The starting design is a 65-residue minibinder that lays its second strand along a loop of a bacterial DUF192 domain-containing protein and rests its third helix on the neighboring surface. Every structure here is a prediction, and every outcome is deduced from those predictions without any measurement.

Target sequence: MRAINVTNQYVLVEHGEVANTAWTRLKGLIGHPPLQSGEGLLIQPCRGVHMFGMRFPIDVLYIDKSGQIVRAVEQLAPGRIGPVILNASYVLELPAGTIAQSGTKAGDHIAIQR

Starting binder sequence: DIEAILEAYDDPEELADELKGREVTEEEAARIFLAFSDFPGRDDDIVVTFSFDDNGRFTVRFEKQ

This is the structural model for those sequences.
């Protein structure tokens, strides 16, 4: 899976995983080593992210059904709970720092290449 | 009782009004998270946030987007 910020043409994820079953959506990145550059996790459907059981921070993009980013959360720490956004359709979990590095912000549009 | 509140409300705005400003444990925050994550409908403008404080507790807050 690849994920691109098409507003600024930045490739956010080159080799990403997809979590679209009840188990994979619940597990997320728990037990996973820290995400490296070019990695990411697409969770669909999803409206919220929790960091219970996590051992490293991540960046999170909340995306609506049109592909627009409705919230960008930087450096979501272990043991914290991200927002639950009722009109979000999916989330993209990214290496911590990716949002700042890419210049990505709410209002930008995401394209997913499965 | 958080479970009783979560079962009593079918409307996310009413549930939010009941829960807003509550200080909750990690376990209670997880249950609230799941309830709002599972609400039917995608057109609601509600955002639920969980503020973590220096007591190690979560406070449930709400905003409209």
């Amino acid at each position: 899976m690849r994920a691109i910020n098409v507003t600024n043409q930045y490739v956010l994820v080159e080799h990403g995983e997809v979590a679209n079953t009840a188990w994979t959506r619940l597990k997320g990145l728990i037990g996973h080593p820290p995400l490296q550059s070019g990695e990411g996790l697409l969770i669909q459907p999803c409206r919220g992210v929790h960091m219970f059981g996590m051992r490293f921070p991540i960046d999170v993009l909340y995306i609506d059904k049109s592909g627009q980013i409705v919230r960008a959360v930087e450096q979501l720490a272990p043991g914290r709970i991200g927002p639950v956004i009722l009109n979000a359709s999916y989330v993209l979990e990214l290496p911590a720092g990716t949002i700042a590095q890419s210049g990505t912000k709410a209002g930008d549009h995401i394209a997913i290449q499965r | 009782d958080i479970e009783a509140i979560l079962e009593a409300y079918d409307d996310p705005e009413e549930l939010a009004d009941e829960l807003k400003g509550r200080e909750v444990t990690e376990e209670e925050a997880a249950r609230i998270f799941l309830a709002f994550s599972d609400f039917p409908g995608r057109d609601d403008d509600i955002v639920v946030t969980f503020s973590f404080d220096d007591n190690g507790r979560f406070t449930v807050r709400f905003e409209k987007q």

The binder's Ile46 and Val48 form backbone hydrogen bonds with the target's Leu86 and Val84, while a binder loop passes target Arg47. Each variant makes substitutions in the parent sequence, meaning the best binder so far.

What happens with tyrosine in place of Val47, a second-strand residue resting against target Ile85? Computed binding goes down sharply, and no reliable bound arrangement emerges. The ring may be too bulky for the space valine occupies.

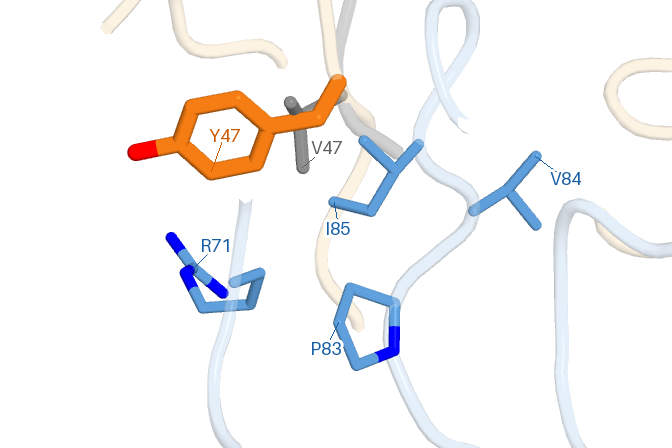
Tyrosine in place of Val47 near target Pro83, Val84 and Ile85, with the old side chain gray, the new one orange and target residues blue. Only one of the repeated predictions is pictured each time, with dashes for its possible hydrogen bonds; only those that persist from model to model count as bonds in the text.

How does the binder fare with arginine in place of its Phe52, which lies against target Arg80? This variant outperforms the start in silico and becomes the parent sequence. Arginine keeps the packing and adds a hydrogen bond to target Arg80 through the backbone, which may outweigh the cost of bringing two positive charges together.

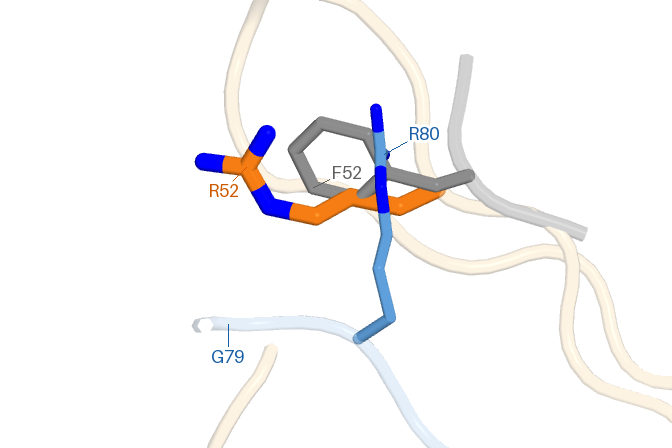
Arginine in place of binder Phe52, beside target Gly79 and Arg80.

What about tryptophan in place of Phe39, threonine in place of Asp44, leucine in place of Thr49 and asparagine in place of Gln65? The old residues respectively bond to target Arg47, touch Leu86, graze Pro83 and bond to Val70. Predicted affinity increases, and all four are carried forward. Tryptophan reaches target Leu86, threonine pairs backbones with target Asn87, leucine covers target Pro83, and asparagine bonds to target Arg71. Added nonpolar contact and longer backbone pairing could both help, though no substitution can be credited alone.

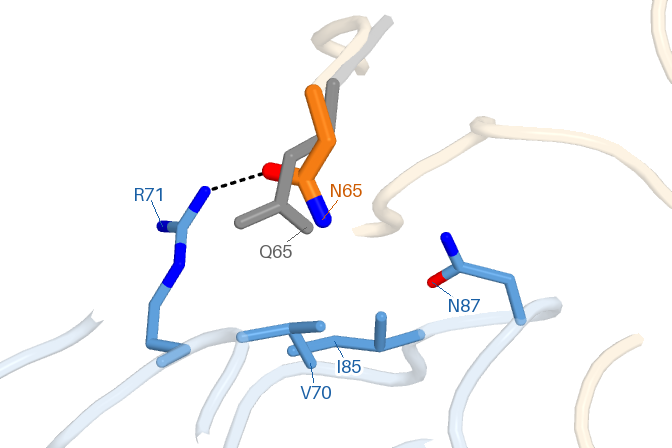
Asparagine in place of Gln65, near target Val70, Arg71 and Asn87.

What follows from glycine in place of Ala29, which grazes target Ile81, and tyrosine in place of Leu49, which covers target Pro83? The result is a far poorer predicted binder, even though tyrosine retains that contact and bonds to target Arg71. The contacts do not explain the loss, but glycine may destabilize the third helix.

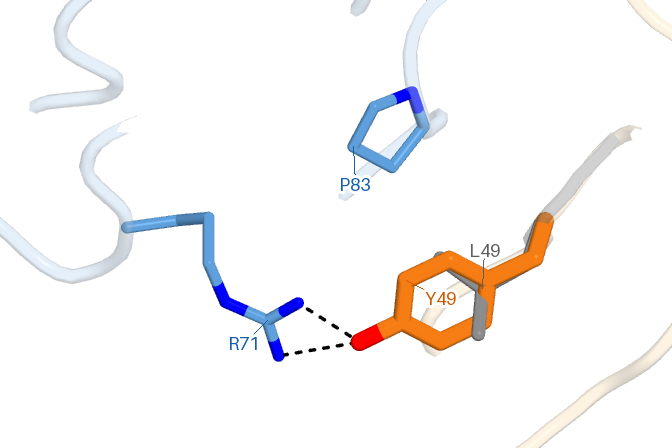
Tyrosine in place of Leu49, beside target Arg71 and Pro83.

Binder Phe36 and Trp39 touch target Leu86, Phe36 and Val48 touch target Val84, and Glu63 forms a salt bridge with target Arg71. What comes of valine in place of both Phe36 and Trp39, methionine in place of Val48 and arginine in place of Glu63? Predicted affinity decreases steeply. Neither valine reaches target Leu86, the salt bridge disappears, and binder Ile46 loses its backbone bond. New hydrogen bonds elsewhere apparently cannot compensate.

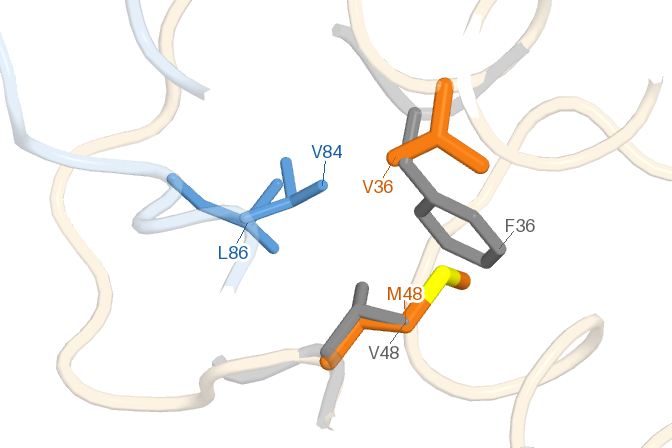
Valine in place of Phe36 and methionine in place of Val48, near target Val84 and Leu86.

How do arginine in place of Glu7, leucine in place of Phe36, asparagine in place of Leu49 and alanine in place of Ser37 work together? Glu7 has no lasting contact, while the others meet target Val84 and Leu86, Pro83, and Arg47 respectively. The variant underperforms badly in silico. Packing on target Leu86 and Pro83 thins, and the serine's hydrogen bond goes. These losses probably outweigh a new salt bridge from binder Asp43 to target Arg47.

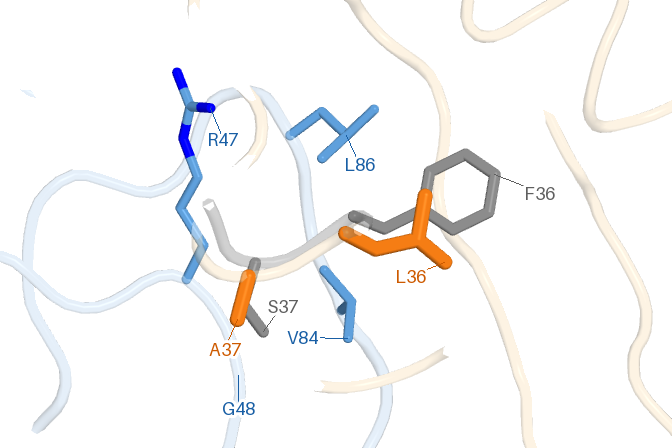
Leucine in place of Phe36 and alanine in place of Ser37, near target Arg47, Val84 and Leu86.

What if the binder takes phenylalanine in place of both Glu26 and Asp38, and tyrosine in place of both Phe36 and Glu63? The first pair touch target Phe52 and, faintly, Arg47; the second pair meet target Val84, Leu86 and Arg71. Computed binding goes far down, leaving no trustworthy pose. Crowding and removal of the salt-bridging glutamate are possible causes.

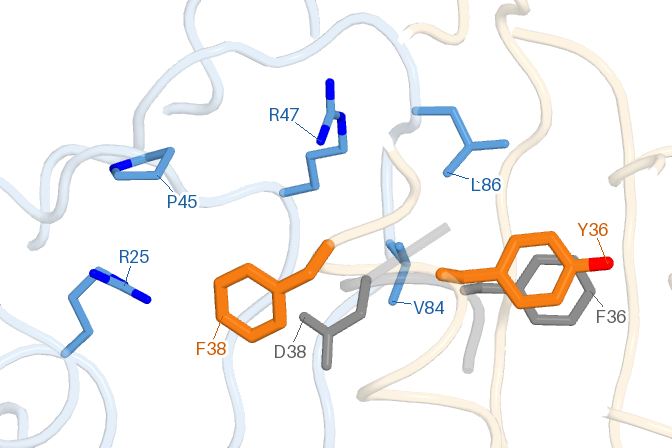
Tyrosine in place of Phe36 and phenylalanine in place of Asp38, near target Arg47, Val84 and Leu86.

Binder Ala30 only brushes target Phe52 and Ile81, while Val48 sits against target Val84. What is the effect of tryptophan in place of Ala30 and leucine in place of Val48? Predicted affinity decreases. Tryptophan gains packing on target His50 and Phe52, and leucine preserves valine's contacts, so the cause is unclear. The ring may be oversized, or leucine less suited to the strand.

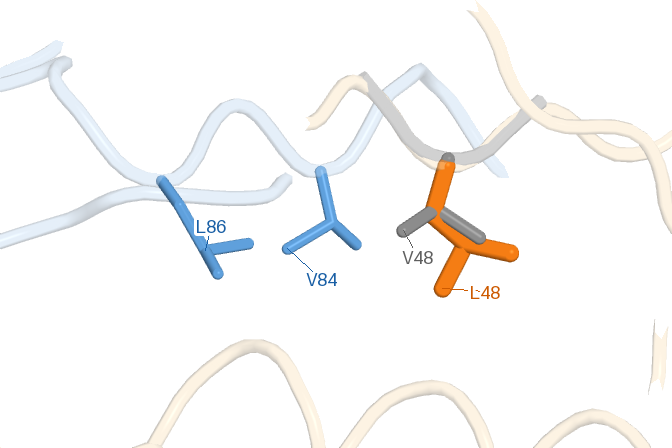
Leucine in place of Val48, beside target Val84 and Leu86.

What results from aspartate in place of both Glu26 and Phe36, tryptophan in place of Val47 and glutamine in place of Glu63? Between them, the originals contact target Phe52, Val84, Leu86, Ile85 and Arg71. This is a much poorer predicted binder, with no dependable placement on the target. A charge facing nonpolar residues could be responsible, as could another large ring at binder position 47.

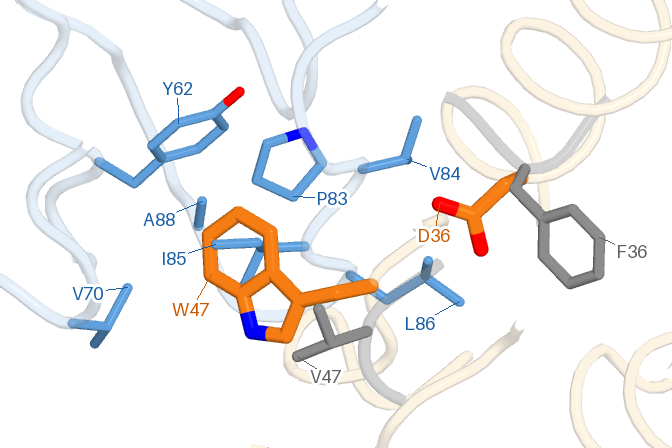
Tryptophan in place of Val47 and aspartate in place of Phe36, overlaid on the parent's pose near target Val84, Ile85 and Leu86.

What does lysine in place of Leu49, the strand residue covering target Pro83, do by itself? Computed binding drops steeply, and the complex cannot be modelled with confidence. Lysine likely offers a poorer nonpolar surface while bringing positive charge close to target Arg71.

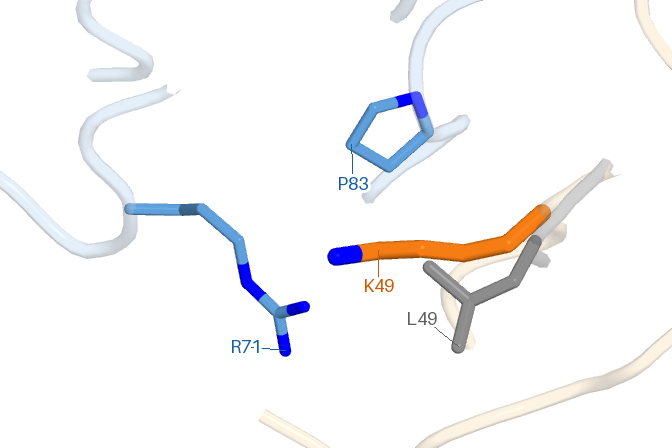
Lysine in place of Leu49, overlaid on the parent's pose beside target Arg71 and Pro83.

And tryptophan in place of Phe58, which reaches from the third strand to target Phe52 and Ile81? Predicted affinity is essentially unchanged, so the parent sequence stays. Tryptophan keeps both contacts and adds target Arg80, while binder Arg52 bonds to target Gly79. Either ring seems adequate, and the extra contacts bring no evident benefit.

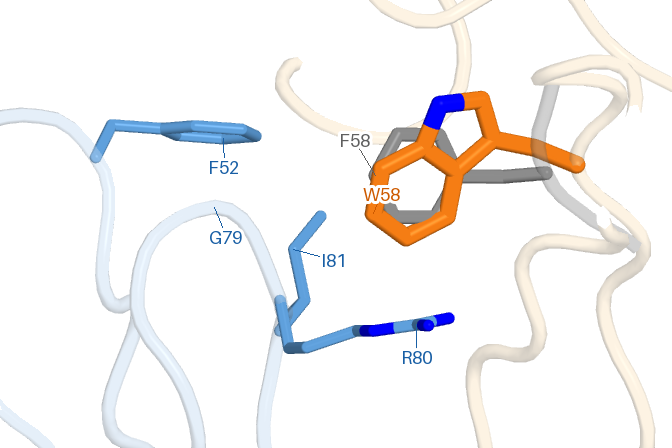
Tryptophan in place of Phe58, among target Phe52, Gly79, Arg80 and Ile81.

How does a variant fare with valine in place of Ile32, glutamine in place of Ser37, aspartate in place of Thr44 and tryptophan in place of Leu49? Ile32 makes no stable contact; the others engage target Arg47, Leu86 and Asn87, and Pro83 respectively. It underperforms in silico. Glutamine adds bonds to the target backbone and tryptophan reaches target Arg71, but aspartate gives up threonine's packing and backbone pairing, which may matter more.

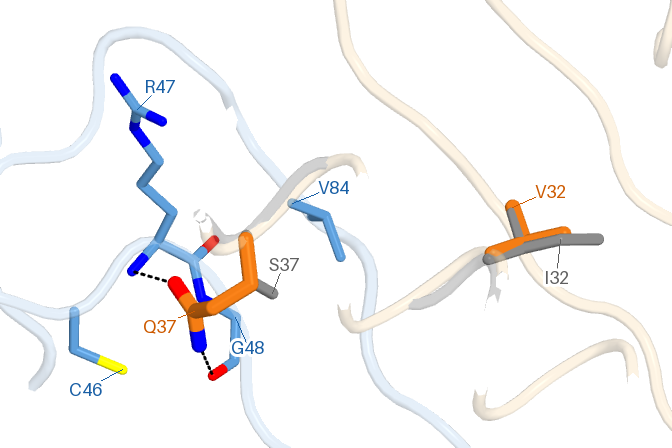
Glutamine in place of Ser37 and valine in place of Ile32, shown with target Cys46, Arg47 and Gly48.

Binder residues 36, 39, 44 and 46 all contact target Leu86. What happens with leucine in place of both Phe36 and Ile46, phenylalanine in place of Trp39 and glutamine in place of Thr44? Predicted affinity decreases greatly. The backbone bonds survive, but Leu36 scarcely reaches target Val84 and Leu86, and Phe39 lacks tryptophan's packing. Poorer coverage of this nonpolar patch is a plausible cause.

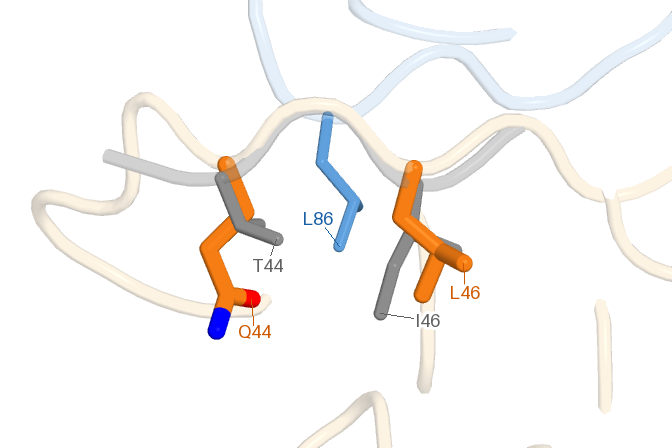
Leucine in place of Ile46 and glutamine in place of Thr44, beside target Leu86.

What of methionine in place of Ala29, asparagine in place of Ala30, isoleucine in place of Phe36 and glutamate in place of Phe58? Both alanines skim target Ile81, Phe36 covers target Val84 and Leu86, and Phe58 covers target Phe52 and Ile81. The variant underperforms by a wide margin in silico. Methionine settles against target Ile81, but isoleucine misses target Leu86, Glu58 finds no steady partner, and binder Glu63 loses its salt bridge. Removing two rings probably costs more than methionine returns.

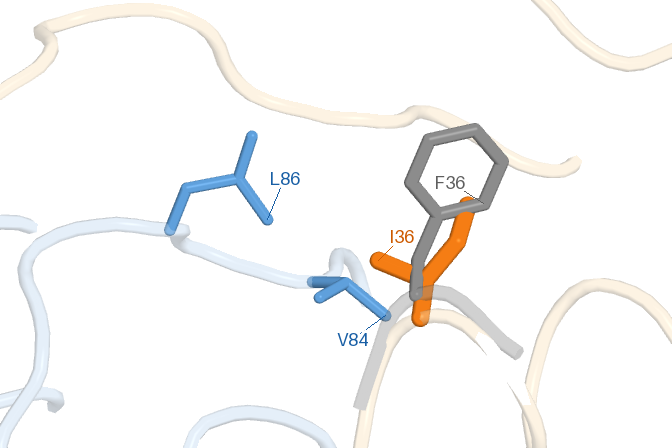
Isoleucine in place of Phe36, near target Val84 and Leu86.

What changes with tyrosine in place of Trp39, which contacts target Arg47 and Leu86, and proline in place of Val48, which pairs backbones with target Val84? Computed binding goes down heavily, with no credible docked structure. Proline has no backbone NH to donate and fits strands poorly, making it the likelier cause.

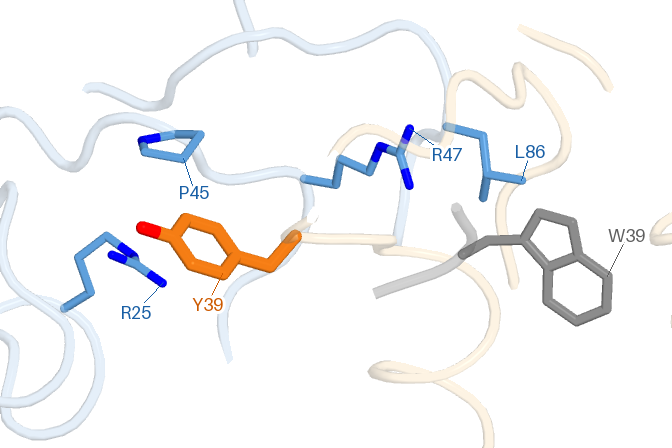
Tyrosine in place of Trp39, overlaid on the parent's pose near target Arg47 and Leu86.

Binder Phe33 nestles among target Gly48, Val49, His50, Ile81 and Val84, and Ser37 bonds to target Arg47. How do leucine in place of Phe33 and glutamine in place of Ser37 perform? They yield a poorer predicted binder. Leucine retains only target His50 and Val84, and binder Phe36 and Trp39 also lose packing. Glutamine's extra hydrogen bonds seem insufficient to offset the looser fit.

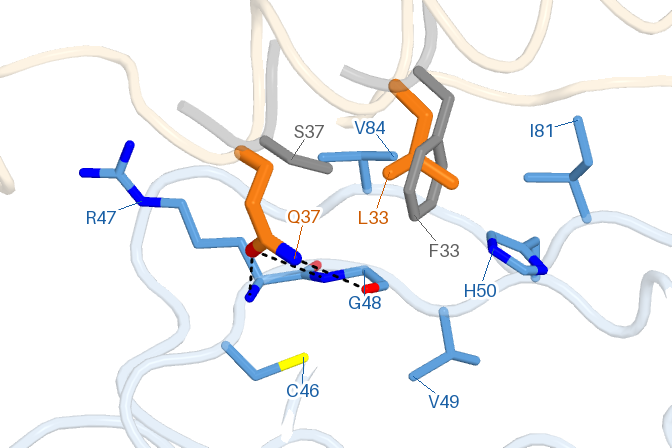
Leucine in place of Phe33 and glutamine in place of Ser37, near target Arg47, His50 and Val84.

What comes of arginine in place of Phe33, glutamine in place of Ile46, isoleucine in place of Val48 and glutamate in place of Arg52? Phe33 fills the site by target His50, and the strand residues bond to target Leu86, Val84 and Arg80. Predicted affinity decreases drastically, and the binder's position becomes uncertain. Burying a charge where the ring sat may contribute.

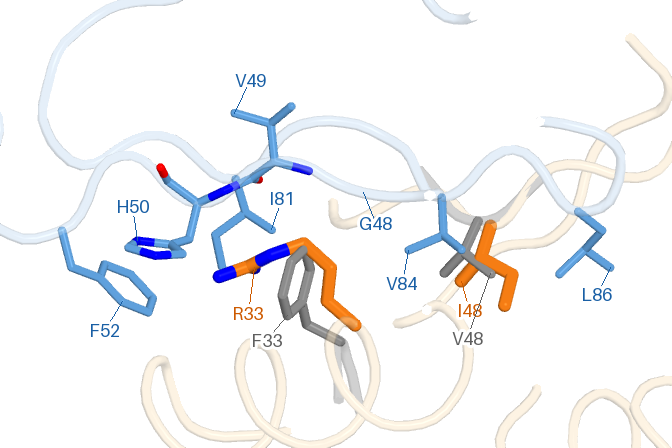
Arginine in place of Phe33 and isoleucine in place of Val48, near target His50, Ile81 and Val84.

What follows from leucine in place of Ala30, which brushes target Phe52 and Ile81, and alanine in place of Arg42, a loop residue grazing target Arg47? Computed binding goes up, and both substitutions are kept. Leucine lies against target His50 and Phe52, and alanine's backbone bonds to target Arg47. Binder Ser37 gains contact with target Val84, while Trp39 leaves target Leu86. Filling a gap and removing a positive charge near the target's arginine may both help.

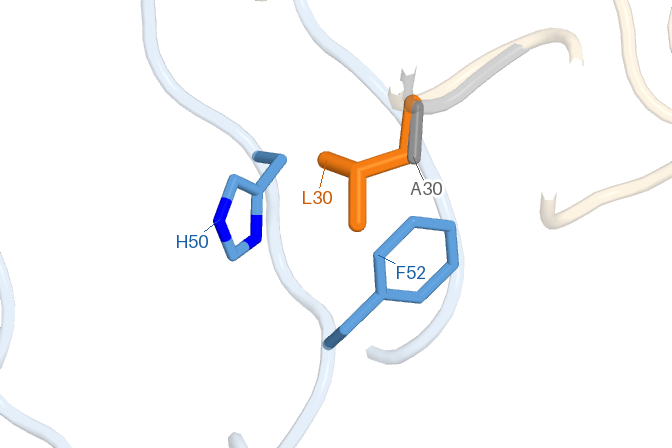
Leucine in place of Ala30, beside target His50 and Phe52.

That variant is the best overall, a far better predicted binder than the start, with a confidently modelled interface. It carries Leu30, Trp39, Ala42, Thr44, Leu49, Arg52 and Asn65.

Final binder sequence: DIEAILEAYDDPEELADELKGREVTEEEALRIFLAFSDWPGADTDIVVLFSRDDNGRFTVRFEKN

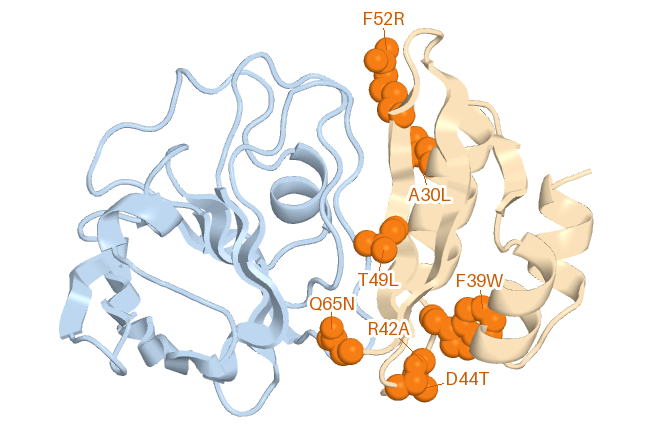
The final complex, with the target pale blue, the binder pale orange and side chains that differ from the start as orange spheres.

The predictions favor a binder whose backbone at positions 44, 46 and 48 pairs with target Asn87, Leu86 and Val84. Along that stretch they prefer compact valines at 47 and 48, leucine at 49 over target Pro83, and arginine at 52 beside target Arg80, the only gain traced to a single substitution. Glutamate at 63 supplies a countercharge for target Arg71.

They also favor broad nonpolar cover: phenylalanines at 33 and 36 over the patch around target Val84, and phenylalanine or tryptophan at 58 against target Phe52 and Ile81. Leucine at 30 and alanine at 42 are favored as a pair, with the binder's loop holding target Arg47 through backbone bonds.

The clearest things to avoid are tyrosine at 47 and lysine at 49, each of which sharply lowers predicted affinity alone. Replacing Phe33 or Phe36, or putting proline in the pairing strand, also looks unfavorable, although those changes appear only alongside others. In these models, extra hydrogen bonds seldom make up for lost nonpolar packing.